Design review: a minibinder against a bacterial DUF4365 domain-containing protein

Target, the DUF4365 domain-containing protein: MNNNWSKLSHLQLGKYGEYFAKMEFTKAGFDVYTSEVDDKGIDFVIRKNDSEHYDVQVKSVRNYNYVFMRKEVFHLKENMLLALIIFEEDALPTLCLVPSLEWSIMEHKFFCDNDYKNKKSKPEWGLKLNKNNAKEFKGIYEFNKQIKTFN

Starting binder, 68 residues: MVFDVKKVVELVLDGKYEEAMEILFDAAEKLGIEDPDPEIATELFSIINENPDDYQEIYDAYIEAIKQ

The target site combined the aromatic residues Tyr64, Tyr66, Phe68 and Tyr116 with the basic residues Arg70, Lys119, Lys120 and Lys128, spread over strands and loops. The binder met it with helix 2, helix 3 and the loop between them. All structures, and all judgments of whether binding rose, fell or held, were computed rather than measured. Each variant was made from the best design so far, called the parent.

1. T42D+F45Y+N49D changed helix 3, where Thr42 touched target Asn65, Tyr66 and Phe68, Phe45 lay against target Tyr66, and Asn49 hydrogen-bonded to the backbone of target Tyr64. These replacements presumably made the binder far inferior to the parent. No reliable bound structure emerged. Placing a carboxylate against aromatic rings at position 42 may have been costly, but that replacement was not isolated.

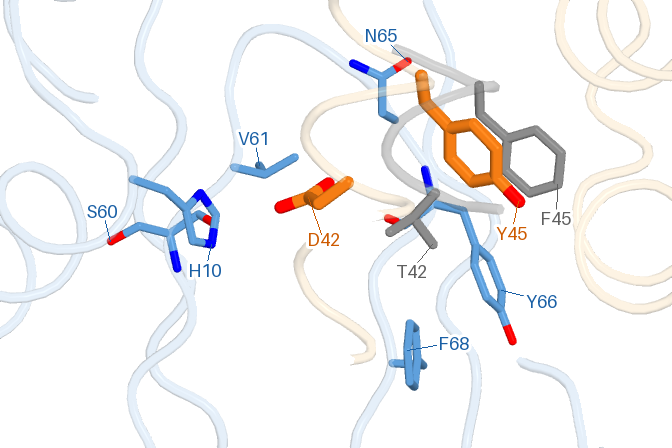
T42D and F45Y near target Asn65, Tyr66 and Phe68, with old side chains gray, new ones orange and target residues blue. Throughout, dashed lines are the polar contacts of just the one model drawn; the discussion ignores those that don't recur across predictions.

2. Y17K+M21N+F45M replaced residues surrounding target Tyr66. Binder Tyr17 also touched target Asn65, Lys128 and Leu129, hydrogen-bonding to the Leu129 backbone, while Met21 reached target Tyr116. Predicted affinity after the change: greatly reduced. The binder could not be placed with confidence, perhaps because so much nonpolar packing was removed at once.

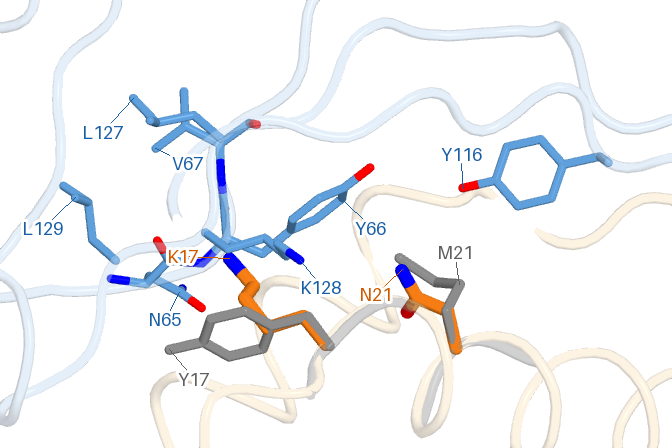
Y17K and M21N, laid onto the parent's pose, near target Tyr66, Tyr116, Lys128 and Leu129.

3. G15Y put a ring on a loop glycine that only grazed target Lys128 and Asn130. Its effect on binding: probable impairment. Tyr15 reached target Asn130, Lys131 and Asn132, but contacts shifted elsewhere. Binder Asp35 gained a salt bridge to target Arg70, while Tyr17 lost packing against target Leu129 and Phe25 against target Lys119. The added bulk may have disturbed the binder's seating.

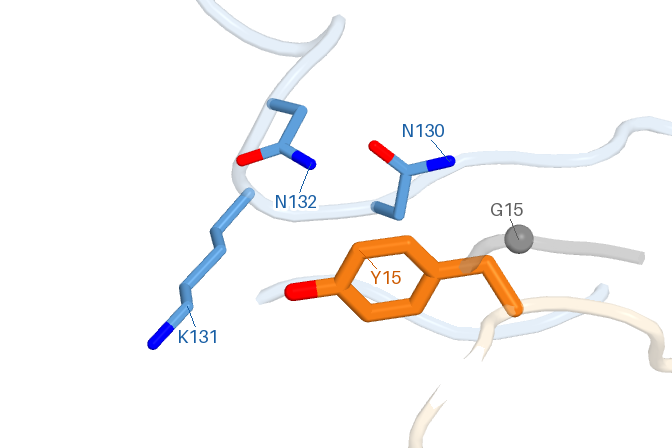
G15Y near target Asn130, Lys131 and Asn132.

4. N49M removed the helix 3 amide that rested on target Tyr64 and bonded to its backbone. Versus the parent, this variant was probably about as good a binder. Met49 lay against target Asn65 instead, and binder Ser46 gained a hydrogen bond to that residue. These and other shifts may have offset the lost bond.

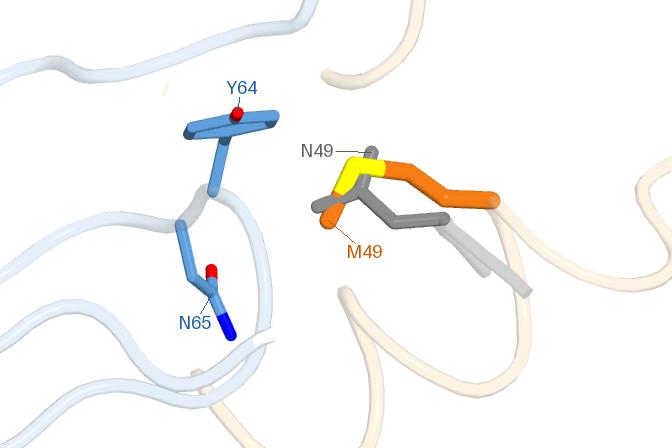
N49M near target Tyr64 and Asn65.

5. N49Q lengthened the same amide side chain beside target Tyr64. Following the replacement, modelled binding was essentially unaltered. Gln49 kept the backbone hydrogen bond without the packing, suggesting that this packing mattered little. The starting design remained the parent.

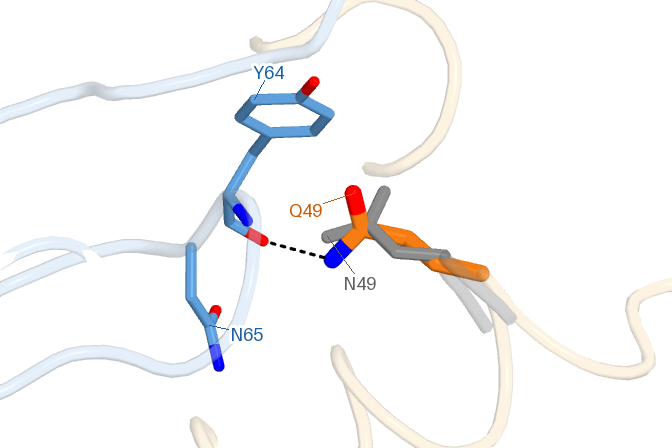
N49Q near target Tyr64 and Asn65.

6. E22Q neutralized a helix 2 glutamate that had no persistent target contact. In terms of binding, it presumably made the design superior to the parent, and it was carried forward. Gln22 only brushed target Tyr116 and Lys119, so the contacts did not explain the gain.

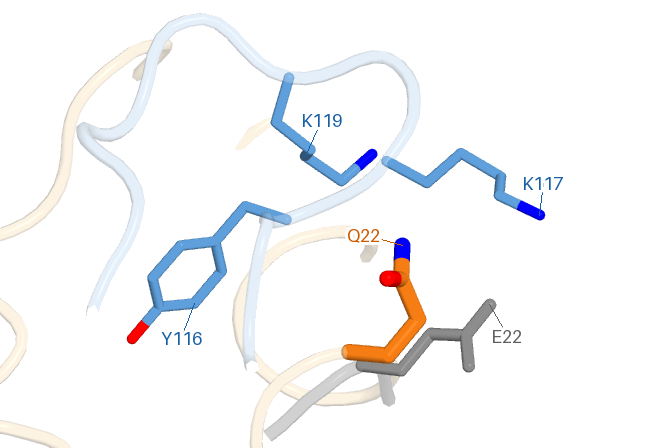
E22Q near target Tyr116, Lys117 and Lys119.

7. E18V replaced a helix 2 glutamate that touched target Cys112 and formed a salt bridge with target Lys128. Computed affinity afterward: improved, making this the new parent. Val18 sat against target Cys112 and Asn114. A compact nonpolar group apparently suited this strand surface well enough to outweigh the lost salt bridge.

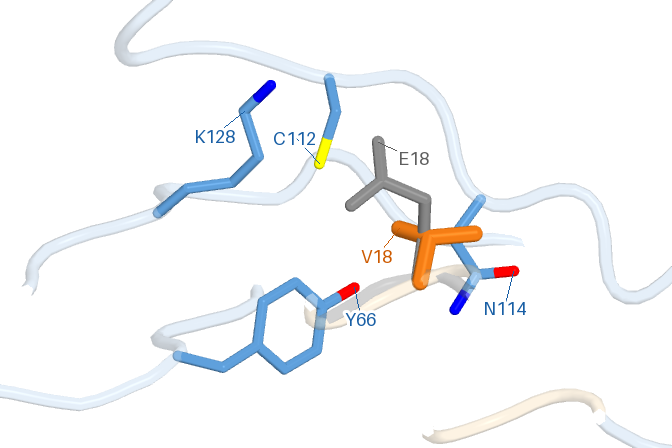
E18V near target Cys112, Asn114 and Lys128.

8. F25E put an acid in place of the helix 2 ring lying against target Tyr116 and Lys119. The result for binding: probable impairment. Glu25 still touched target Tyr116 and hydrogen-bonded to target Ser121, but lost the Lys119 contact. Nonpolar coverage seemed more valuable here than an added polar bond.

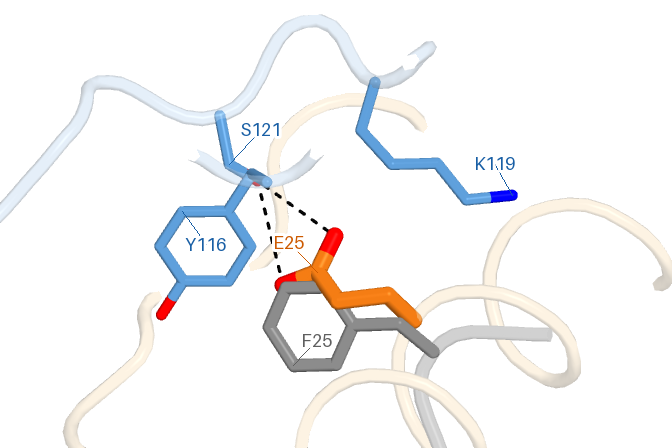
F25E near target Tyr116, Lys119 and Ser121.

9. G15D added a charge at the loop glycine that skimmed target Lys128 and Asn130. Versus the parent, this variant was probably a much weaker binder. It gave no dependable bound model. Since tyrosine had also fared poorly, the loop may have needed glycine's small size or backbone freedom.

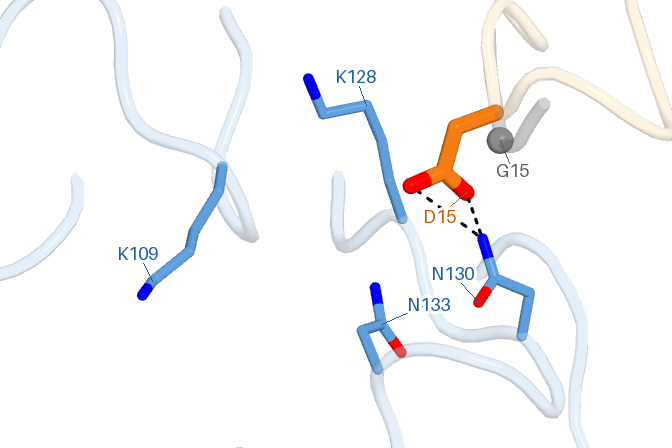
G15D near target Lys109, Lys128 and Asn130.

10. E29L+D35S+N49I altered Glu29 in helix 2, salt-bridged to target Lys119; loop Asp35, hydrogen-bonded to target Ser121; and Asn49, resting on target Tyr64. Following these replacements, predicted binding was sharply reduced. Leu29 made no lasting contact, and Ser35 and Ile49 only grazed the target. Losing acids beside the target's lysine-rich loop was a plausible cause, though neither loss was isolated here.

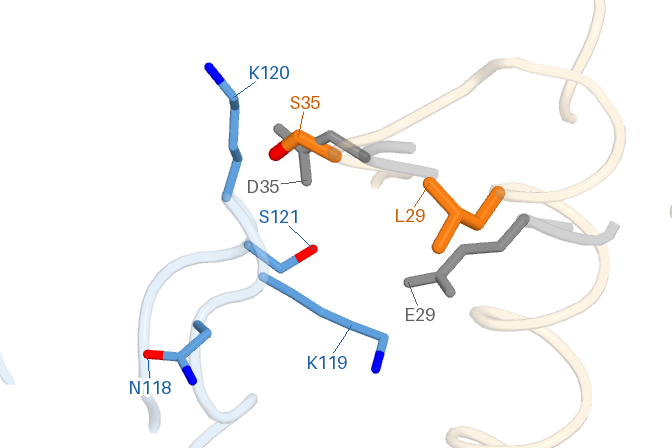
D35S and E29L near target Lys119, Lys120 and Ser121.

11. V18Y enlarged the valine seated on target Cys112 and Asn114. It presumably left the binder far inferior to the parent. Tyr18 touched target Asn114 and Tyr116 but left Cys112, and binder Asp35 lost its hydrogen bond to target Ser121. The ring was likely too large for the spot that valine filled.

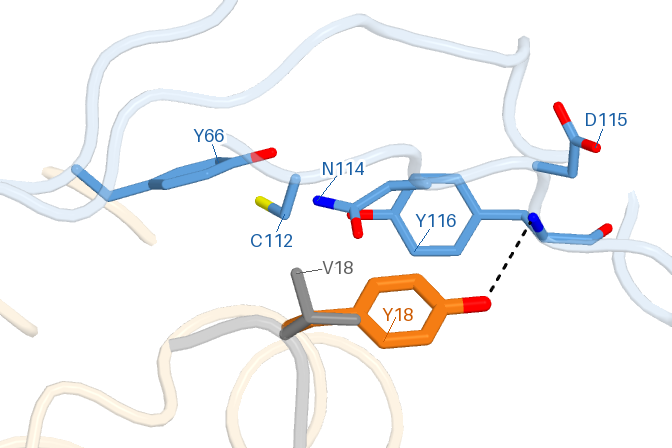
V18Y near target Cys112, Asn114 and Tyr116.

12. M21I+F25V+T42V changed residues facing the aromatic patch: Met21 on target Tyr66 and Tyr116, Phe25 on target Tyr116 and Lys119, and Thr42 on target Tyr66 and Phe68. Expected affinity after the change: improved, and all three replacements were kept. Ile21 and Val25 retained their partners. Val42 kept target Phe68 and the backbone hydrogen bond to target Asn65, but left Tyr66. Binder Ser46 gained a bond to target Asn65, while Glu34 lost its salt bridge to target Lys120. Compact, branched hydrophobes may have fitted the rings better, although none could be credited individually.

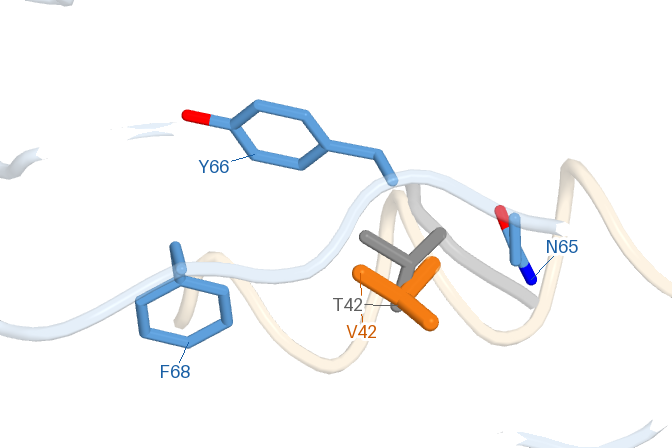
T42V near target Asn65, Tyr66 and Phe68.

13. D35P replaced the loop aspartate that touched and hydrogen-bonded to target Ser121. Its effect on binding: probably a wash, so the parent stood. Pro35 lay against target Lys120, which binder Glu34 no longer touched. The new packing or a stiffer loop may have compensated for the missing bond.

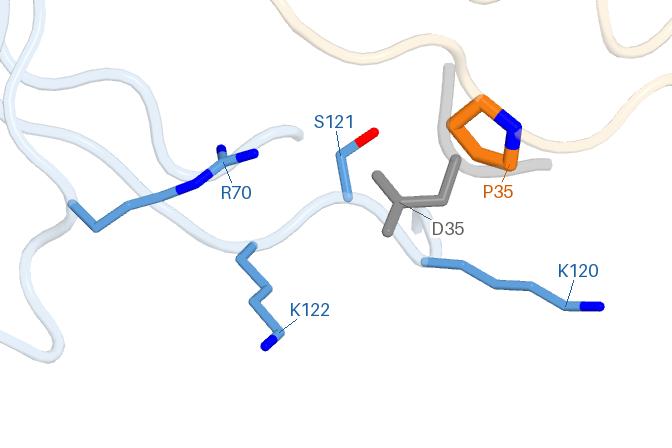
D35P near target Arg70, Lys120 and Ser121.

14. D35E+P38L+V42A changed Asp35, bonded to target Ser121, along with helix 3 residues Pro38, on target Phe68 and Arg70, and Val42, also on Phe68. Against the parent, this was probably a far weaker binder. Glu35 moved to target Lys120, Leu38 traded target Arg70 for Tyr116, and Ala42 kept its backbone bond but lost target Phe68. A poorer fit around that ring was a possible cause.

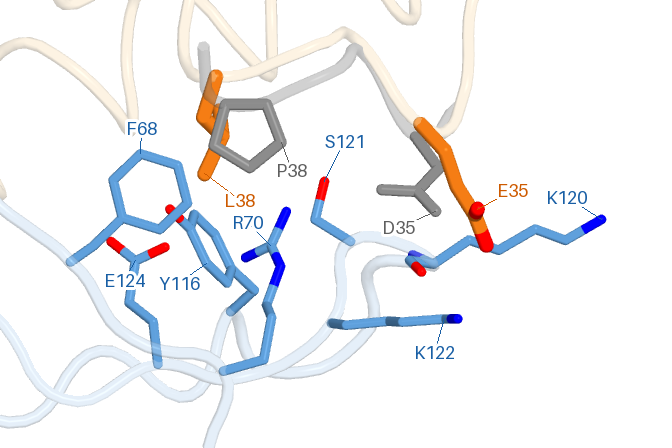
P38L and D35E near target Phe68, Arg70, Tyr116 and Lys120.

15. Y17K+E29D+P38G replaced Tyr17, which lay against target Tyr66 and Lys128 and bonded to Leu129; Glu29, paired with target Lys119; and Pro38, on target Phe68 and Arg70. Afterward, computed binding was greatly reduced. No trustworthy complex was obtained. Lys17 may have been repelled by target Lys128, though the shorter acid and the glycine could also have contributed.

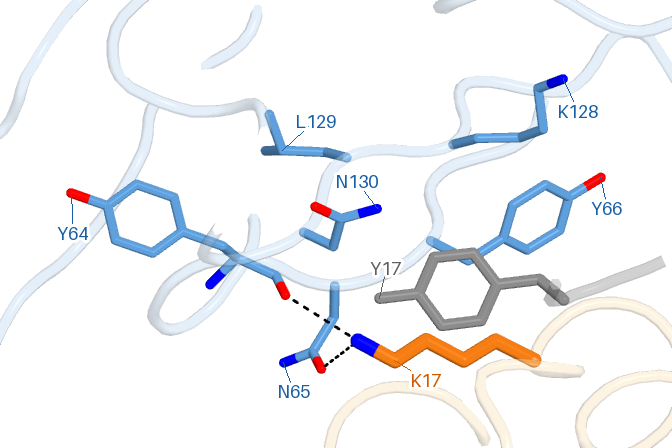
Y17K near target Asn65, Tyr66, Lys128 and Leu129.

16. F45W enlarged the helix 3 ring resting on target Tyr66. For binding the target, it presumably made the design far inferior to the parent. Trp45 touched target Asn65 instead, and binder Glu34 regained its salt bridge to target Lys120. The indole was likely too bulky to take phenylalanine's place against target Tyr66.

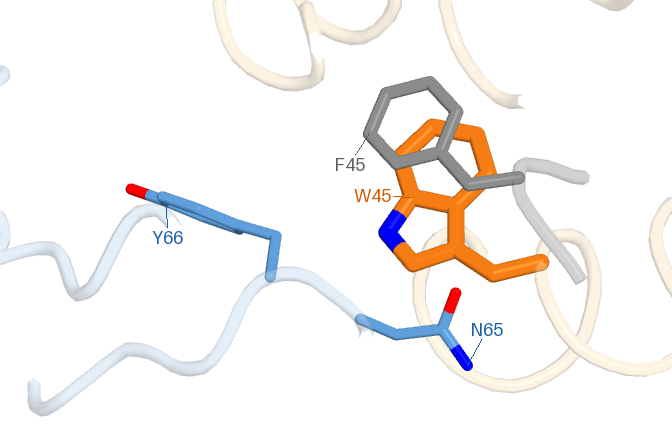
F45W near target Asn65 and Tyr66.

17. Y17A+E43D+F45H replaced Tyr17 and Phe45, both against target Tyr66, and shortened Glu43, which skimmed target His10 from helix 3. Predicted affinity after these replacements: greatly reduced. The bound arrangement was uncertain. Weaker aromatic packing and loss of the hydrogen bond to target Leu129 seemed likelier causes than the peripheral acid change.

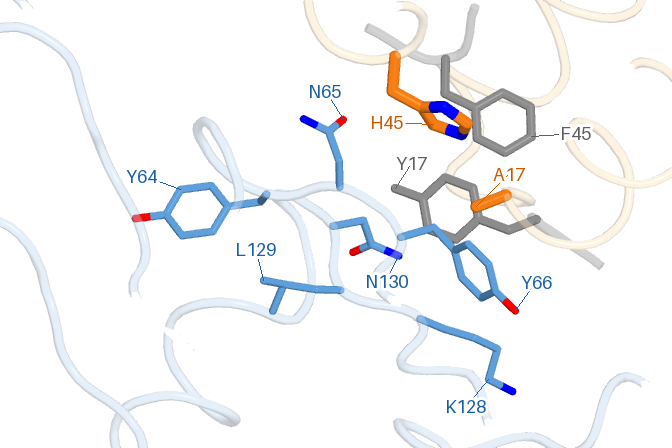
Y17A and F45H near target Asn65, Tyr66, Lys128 and Leu129.

The best design was variant 12, which carried E18V+M21I+E22Q+F25V+T42V. It had a confidently modelled interface and was predicted to bind far better than the start.

Final binder: MVFDVKKVVELVLDGKYVEAIQILVDAAEKLGIEDPDPEIAVELFSIINENPDDYQEIYDAYIEAIKQ

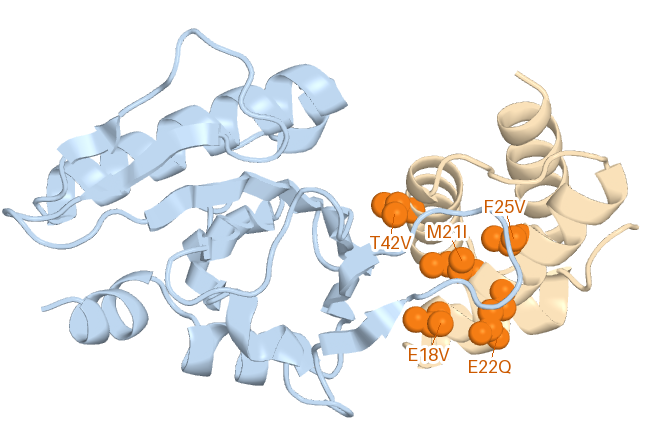
The whole final complex, with the target pale blue, the binder pale orange and side chains that differ from the start as orange spheres.

The predictions favored closely sized nonpolar side chains over the target's aromatic patch: binder Tyr17, Ile21 and Phe45 around target Tyr66, binder Ile21 and Val25 on target Tyr116, and binder Pro38 and Val42 on target Phe68. Tyr17 also bonded to the backbone of target Leu129, although positions 17, 21, 38 and 42 were changed only in combinations. Single replacements supported glycine at binder position 15, a small hydrophobe at 18, neutral glutamine at 22 and phenylalanine at 45. Binder Asp26 and Glu29 remained paired with target Lys119, while positions 35 and 49 tolerated some change. The predictions argued against larger rings at 18 or 45, an added side chain at 15, and acids at 18, 22 or 25, despite the target's nearby lysines.